Side-chain swaps in a minibinder against the Shewanella chaperone NapD

The site on NapD poses a problem of mixed chemistry. It lies mostly on β-strands, where aliphatic and aromatic side chains sit among hydroxyl groups, carboxylates, a histidine and a lysine. A binder has to cover the nonpolar patches while leaving the polar groups with either a partner or access to water. All structures and binding outcomes described here were computed by a model that predicts structure, and none was measured experimentally.

Target sequence, which may represent one domain of NapD: MNQEFHITSLVIHATSKSVEDIKQRLSALVGAEIHAVTDEGKFVVTLEGETQRSILDNVEAINAFEGVINSSLIYHQVDPVEQKSEEHHEH

Starting binder, 69 residues: SPRLELLAEMYIERPGEISEREIRELEQLAAQEGDVEIARRAKITARRLGDPRLFATFYAVELFAVTSN

Backbone model:
């Protein structure tokens, strides 16, 4: 099995009035998990996936949510339990 | 808060005995209260235990708690 496990944490800064809507939108993103929400509209979220592209797609989606002021990537780790497969025709 | 301190001590001192629900509560309370010291200690514990989700989470909590002051 050739899988990598990517995990990234980010802080989302949002308007306080948008907090409930953003919670719902985050809960719908595959690989996203809310770890904390503050009354000030700050979220601590992790994004996980098998590729960096899936992480970046989720970051782009989050930045597009109405009410999100910005987001900051805090930490990224890859757990390469398996090596990549050789079957890849783009060298 | 006393609840946050209890959960933090459980994770730091007896990490094999804290439940997943209690860990999620620890994450939430540390972020809500912006407790830099607890977030830092929990981050170090998560690294020692090889827990990348919690390391990433407590790193994020620590950073924004520091910058909130």

The starting binder met NapD with two helices. On helix 2, Glu27 lay against target His35, while Gln28 touched target Ala36 and hydrogen-bonded to the backbone of target Val37. On helix 4, Arg53 paired with target Glu48, and a mostly nonpolar stretch from Phe55 to Phe64 covered a target surface that included Val11, Val44, Ile74 and Tyr75. Each candidate was made from, and compared with, the best design up to that point, called the working design.

1. R53W, in helix 4, was predicted to be very harmful. The binder's arginine had rested on target Phe5 and Ile7 and formed a salt bridge with target Glu48. With tryptophan, the binder could not be placed reliably. Losing the positive charge beside an acidic residue, while adding a broad, rigid ring, was a plausible cause.

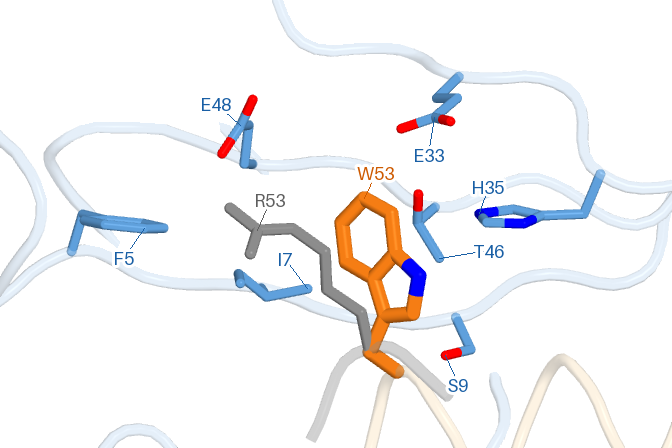
R53W is shown near target Phe5, Ile7, Glu33 and Glu48, with the old side chain in gray, the new one in orange and target residues in blue. These views use one predicted model apiece and draw its polar contacts as dashes; the text goes by what most predictions agree on, which may be fewer bonds.

2. A56S, also in helix 4, had a negative predicted effect. Binder Ala56 had lain against target Tyr75, with its backbone hydrogen-bonded to target Ser9, and the serine variant gave no dependable complex. Where the backbone comes this close to the target, even an added hydroxyl may be hard to accommodate.

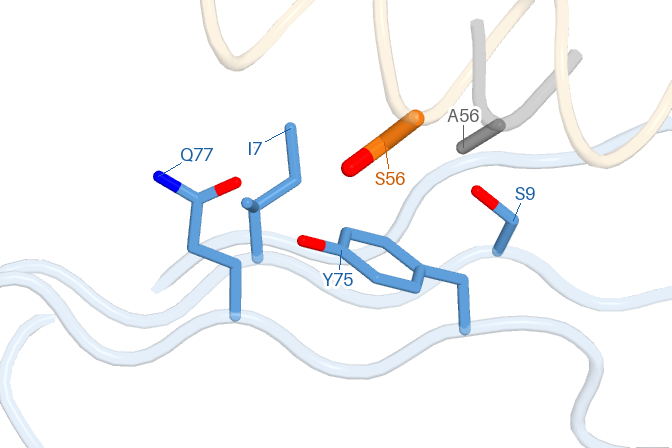
A56S is shown with target Ile7, Ser9, Tyr75 and Gln77.

3. E27I in helix 2 and F64S in helix 4 were together predicted to be harmful. Binder Glu27 had hydrogen-bonded to target His35, and binder Phe64 had covered target Val11, Thr38, Lys42 and Val44. The candidate's position on NapD was uncertain. Serine probably left too little side chain to cover the valines, although the effects of the two swaps could not be separated.

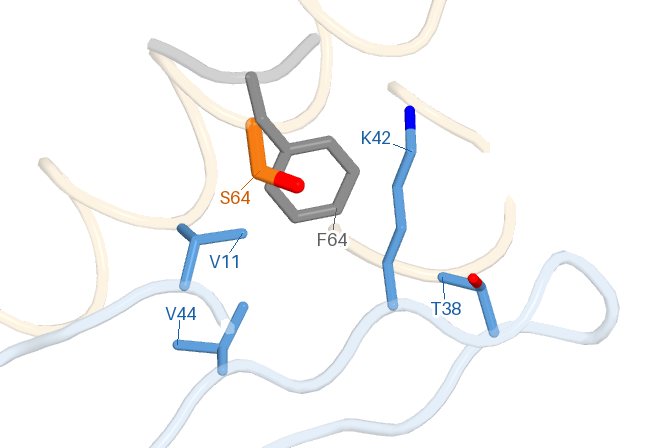
F64S is overlaid on the earlier design's pose, beside target Val11, Thr38, Lys42 and Val44.

4. For R53K, the predicted effect was large and positive. The binder's lysine kept the contact with target Ile7 and the salt bridge to target Glu48. It gave up target Phe5, but settled against Glu48 and also formed a salt bridge with target Glu33. Since arginine and lysine carry the same charge, the gain probably came from geometry, with the shorter side chain placing its charge within reach of both carboxylates. This candidate became the working design.

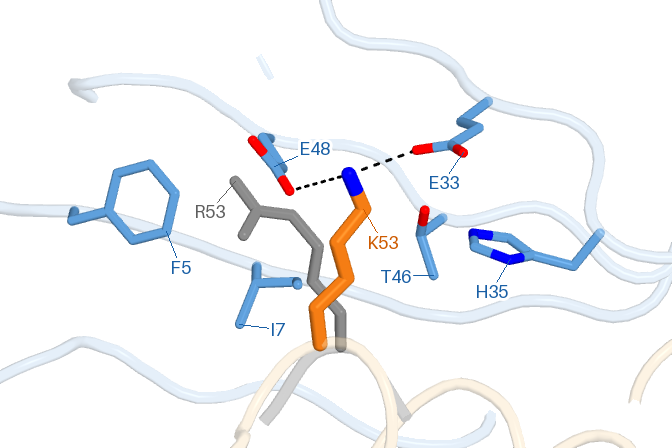
R53K is shown among target Phe5, Ile7, Glu33 and Glu48.

5. Q28M, in helix 2, was predicted to be harmless but brought no advantage. Binder Gln28 had touched target Ala36 and bonded to the backbone of target Val37, whereas methionine only grazed target His35 and Ala36. Binder Gln32 took over the hydrogen bond to Val37, which may have offset the loss. The working design kept Gln28.

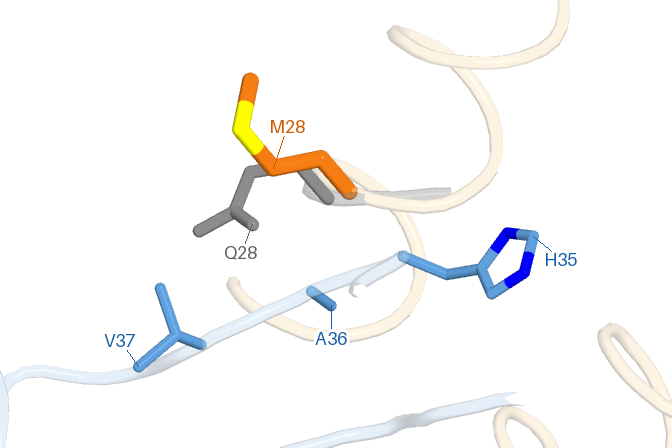
Q28M is shown beside target His35, Ala36 and Val37.

6. P52N, in helix 4, left predicted binding essentially unchanged. The binder's proline had made only marginal contact with target Ile7, Gln77 and Asp79. Asparagine leaned on Gln77 and hydrogen-bonded to Asp79. Such a bond may gain little at the rim of an interface, where it replaces bonds to water. The swap was not carried forward.

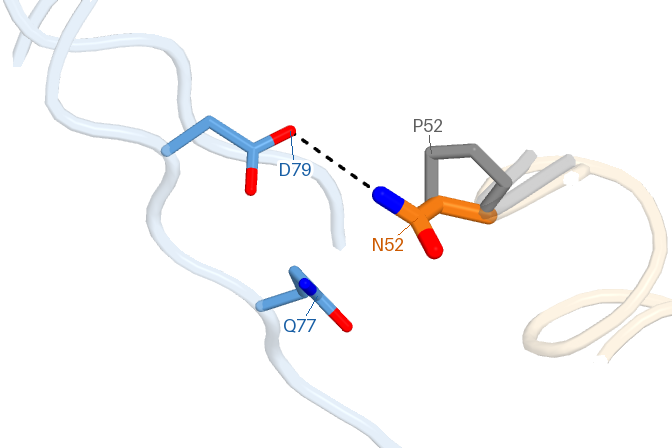
P52N is shown with target Gln77 and Asp79.

7. Combining A31L in helix 2 with A60F in helix 4 had a strongly negative predicted effect. Binder Ala31 had scarcely reached target Ala36 and Thr38, while binder Ala60 had sat against target Ile74. No reliable arrangement emerged for the candidate. Both swaps added considerable bulk, and either could have held the helices away from the strands.

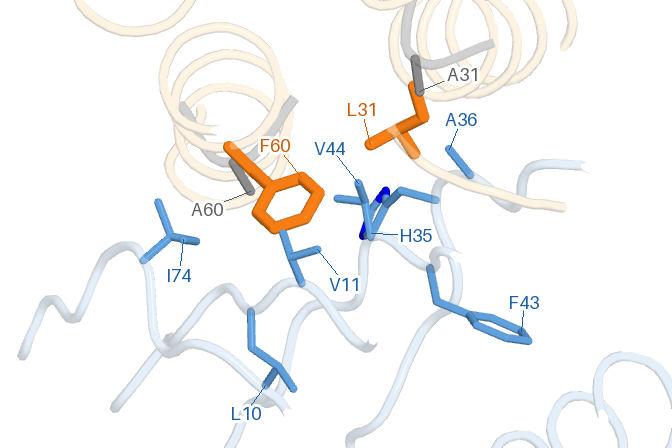
A31L and A60F are overlaid on the earlier design's pose, near target Val11, His35, Ala36, Val44 and Ile74.

8. T57M, in helix 4, was predicted to do substantial harm. Methionine lay against target His35, as threonine had, but binder Lys53 no longer packed against target Glu48. The longer side chain may have disturbed the lysine one helical turn away. That modest change in contacts did not fully explain the size of the effect.

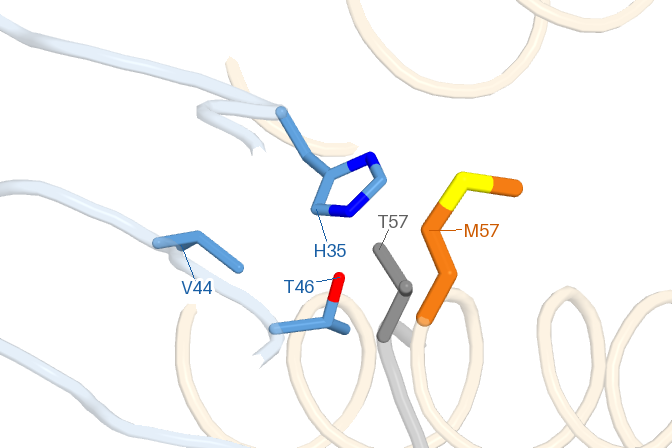
T57M is shown near target His35, Val44 and Thr46.

9. The candidate carrying Q28N and F64N was predicted to bind far less well. In the working design, Gln28 had reached the backbone of target Val37, and Phe64 had rested on target Thr38, Lys42 and Val44. The new binder had no well-defined placement. Asparagine may have been too short at position 28, too small and polar at position 64, or both. The tolerance of Q28M pointed toward position 64 without settling the matter.

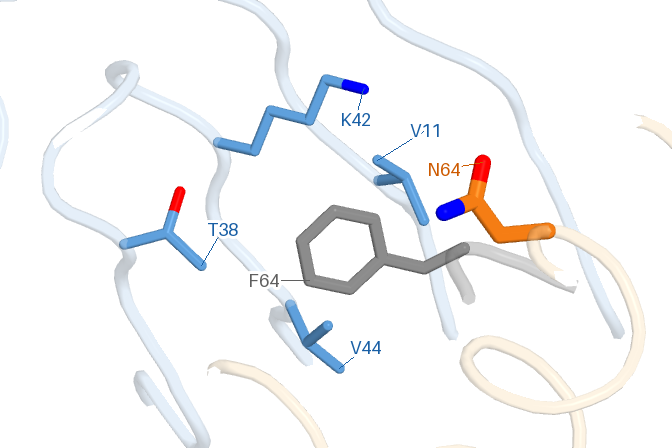
F64N is superimposed on the earlier design's pose, with target Val11, Thr38, Lys42 and Val44.

10. E27I with P52H was predicted to be helpful. Binder Ile27 stayed against target His35 without the glutamate's hydrogen bond. Binder His52 engaged target Gln77 and Asp79, which proline had hardly touched, and hydrogen-bonded to Asp79. Meanwhile, binder Lys53 lost its contact with target Ile7. Either the nonpolar cover on His35 or the new rim contacts could have supplied the gain, though similar rim contacts had done little in P52N. Both swaps entered the working design.

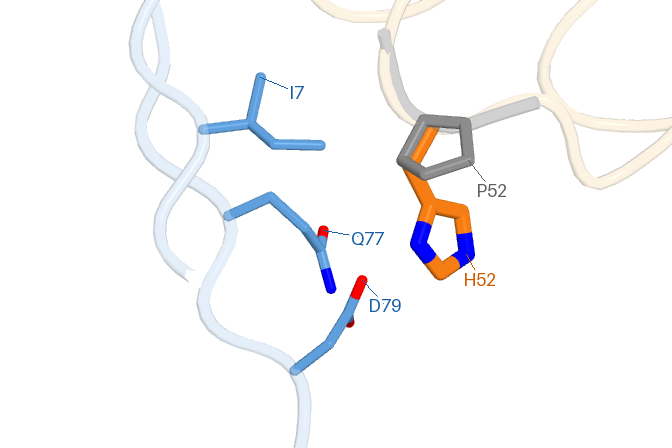
P52H is shown with target Ile7, Gln77 and Asp79.

11. Q28Y and A60I together were predicted to be very harmful. Binder Gln28 had contacted target Ala36 and Val37, and binder Ala60 had met target Ile74, but the contacts of their replacements could not be assigned with confidence. As in candidate 7, a larger residue at position 60 accompanied the loss of a defined complex. This suggested limited room there, although neither candidate changed that position alone.

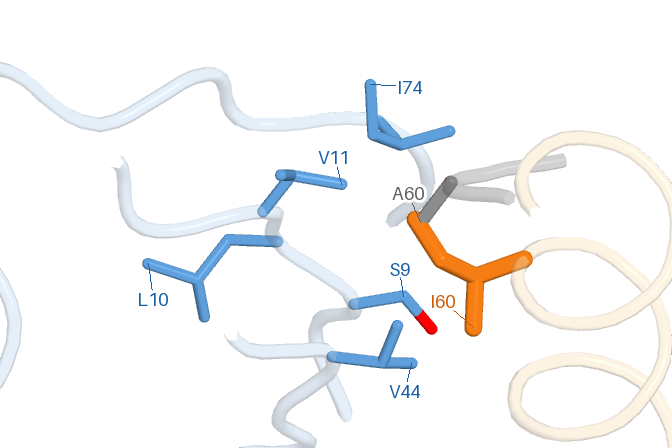
A60I is shown among target Ser9, Leu10, Val11, Val44 and Ile74.

12. L63M, in helix 4, had a positive predicted effect. Leucine and methionine both lay against target Ile74, so the contacts offered no clear explanation. The unbranched, more flexible methionine may have fitted the branched isoleucine more closely. Met63 was kept in the working design.

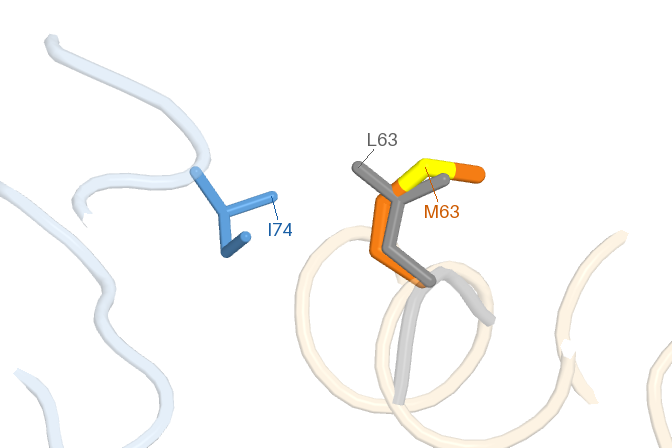
L63M is shown next to target Ile74.

13. The predicted effect of K53L was negative. Binder Lys53 had formed salt bridges with target Glu33 and Glu48, whereas leucine touched target Thr46 instead. Binder Ala56 regained contact with target Tyr75. The added packing apparently could not make up for the loss of a positive charge between the glutamates.

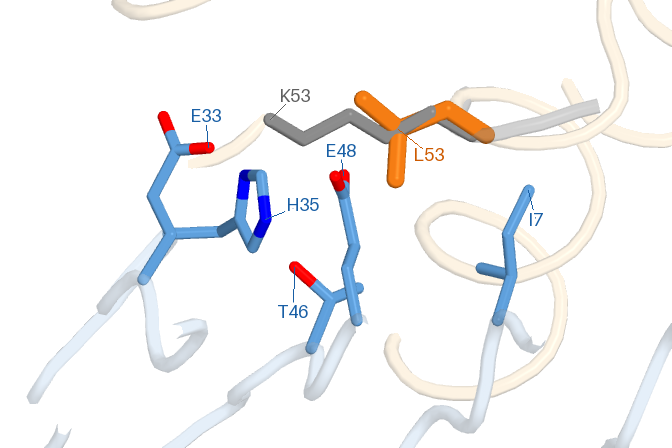
K53L is shown near target Glu33, Thr46 and Glu48.

14. V61F, in helix 4, was predicted to be severely harmful. The binder's valine had met target Val44, and phenylalanine kept that contact while also reaching target Ala36. The contacts alone did not account for the outcome. The ring may have crowded a space suited to valine, so that touching more of the target came with a poorer fit.

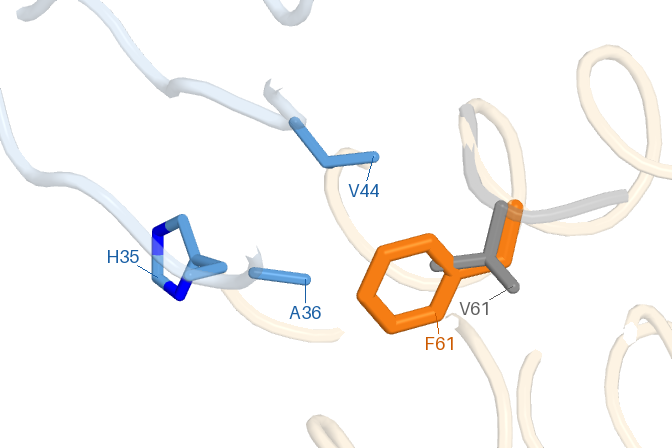
V61F is shown with target His35, Ala36 and Val44.

15. Pairing Q28I with K53Y produced a large negative predicted effect. Binder Ile28 lacked the glutamine's bond to the backbone of target Val37 and only brushed target His35 and Ala36. Binder Tyr53 lay against target Ile7, His35 and Glu48 and hydrogen-bonded to target Glu33, but the salt bridges were gone. Elsewhere, binder Ala56 gained contact with target Tyr75, and binder Phe64 gained contact with target Phe43 and a backbone hydrogen bond to target Lys42. In light of K53L, the missing charge probably contributed, though the share due to Q28I was unknown.

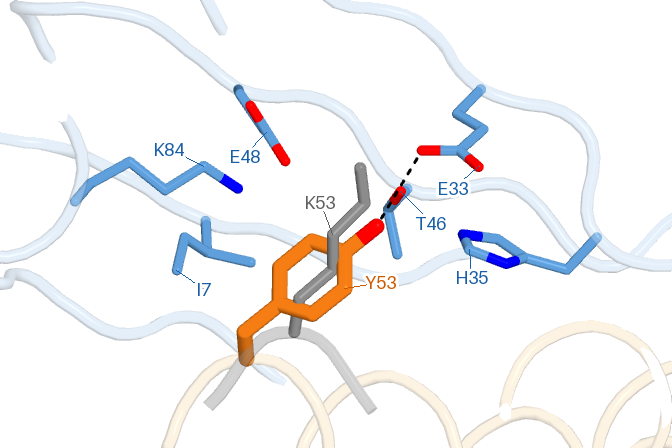
K53Y is shown among target Ile7, Glu33, His35 and Glu48.

16. T57Y with F64E was predicted to be highly harmful. Binder Thr57 had touched target His35, and binder Phe64 had covered target Val11, Thr38 and Lys42. The candidate yielded no trustworthy complex, even though glutamate might in principle have paired with Lys42. Excess bulk at position 57 would agree with T57M, and a carboxylate over target Val11 could have added a penalty for shedding water.

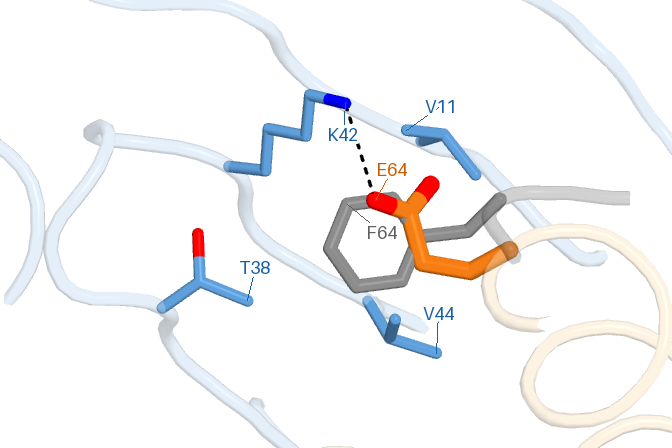
F64E is shown with target Val11, Thr38, Lys42 and Val44.

17. A56T and S68D, both in helix 4, had a negative predicted effect. Binder Thr56 kept the alanine's backbone bond to target Ser9 and added packing against target Ile7, Thr8, Ser9 and Tyr75. At binder position 68, a hydrogen bond to target Lys42 became a salt bridge. These richer contacts did not explain the decline. Crowding at position 56 would fit the A56S result, but the aspartate could also have been responsible.

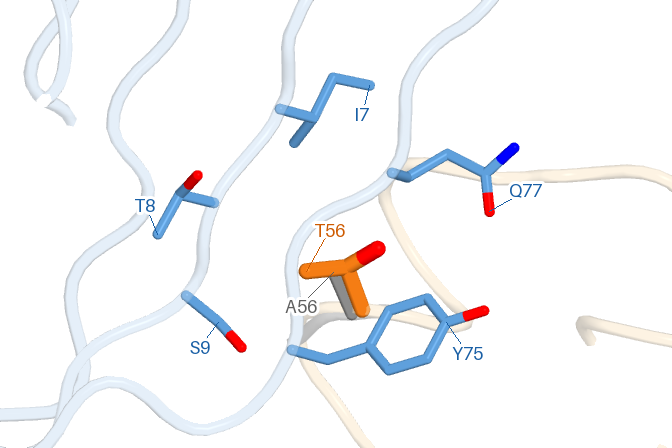
A56T is shown beside target Ile7, Thr8, Ser9 and Tyr75.

18. H52P with F64L was predicted to be very helpful. Restoring the binder's proline removed the hydrogen bond to target Asp79 and left only glancing contacts there. Binder Leu64 still covered target Val11 and Lys42 but no longer touched target Thr38. Binder Gln32 now lay against target Thr38 and the loop residue Asp39, bonding to the latter's backbone, while binder Lys53 lost its packing against target Glu48. The smaller leucine may have made room for helix 2 to approach the loop, although neither swap was tested alone. Both were carried forward.

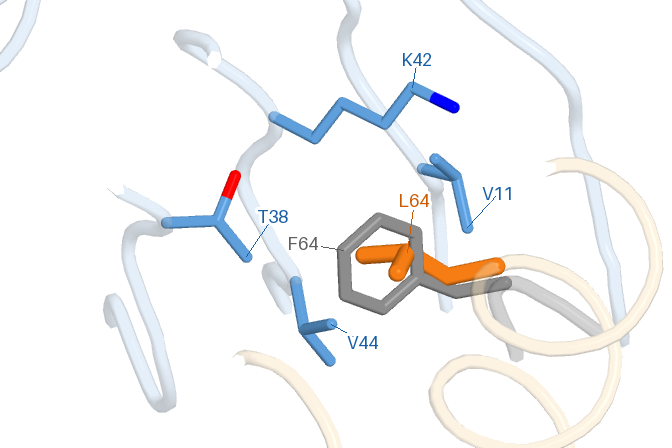
F64L is shown near target Val11, Thr38, Lys42 and Val44.

19. For Q32K with L64F, the predicted effect was negative. Binder Lys32 barely reached target Thr38 and lacked the glutamine's packing and hydrogen bond at target Asp39. Binder Phe64 kept the leucine's contacts and added target Thr38 and Val44. The result was consistent with a useful role for the loop contact, which could have been lost through removal of the glutamine, return of the ring, or both. Neither swap was kept.

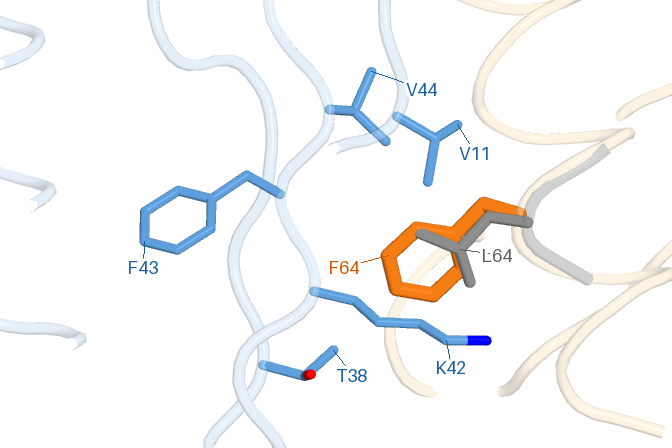
L64F is shown among target Val11, Thr38, Lys42, Phe43 and Val44.

Candidate 18 was the best design overall. It differed from the start by E27I, R53K, L63M and F64L, its interface was modelled with confidence, and its predicted binding was far better than that of the starting binder.

Final binder sequence: SPRLELLAEMYIERPGEISEREIRELIQLAAQEGDVEIARRAKITARRLGDPKLFATFYAVEMLAVTSN

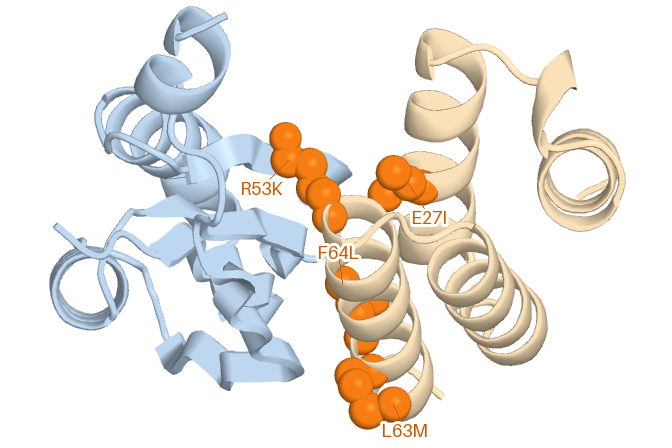
The final complex is shown with NapD in pale blue, the binder in pale orange and the side chains that differ from the start as orange spheres.

Taken together, the predictions favored a binder whose helix 4 carried most of the interface, with a well-placed charge followed by a closely fitted, mostly nonpolar face. The clearest preference was for lysine at binder position 53, between target Glu33 and Glu48. The middle of the helix was best left small, with Ala56 at target Ser9 and Tyr75, Thr57 at target His35, Ala60 at target Ile74 and Val61 at target Val44. Binder Phe55 and Tyr59, which were never varied, provided aromatic cover around target Ile74 and Tyr75, and methionine was preferred to leucine at binder position 63.

On the less direct evidence of paired swaps, the predictions also favored a medium-sized nonpolar residue at binder position 64, over target Val11 and Lys42. On helix 2, the preferred combination placed Ile27 against target His35 and used Gln28 and Gln32 to bond to the target backbone at Val37 and Asp39. Binder position 52 needed no polar contact. The changes to avoid, by these predictions, were an uncharged residue at 53, larger side chains at 56, 57, 61 and probably 60, and probably a polar or acidic residue at 64.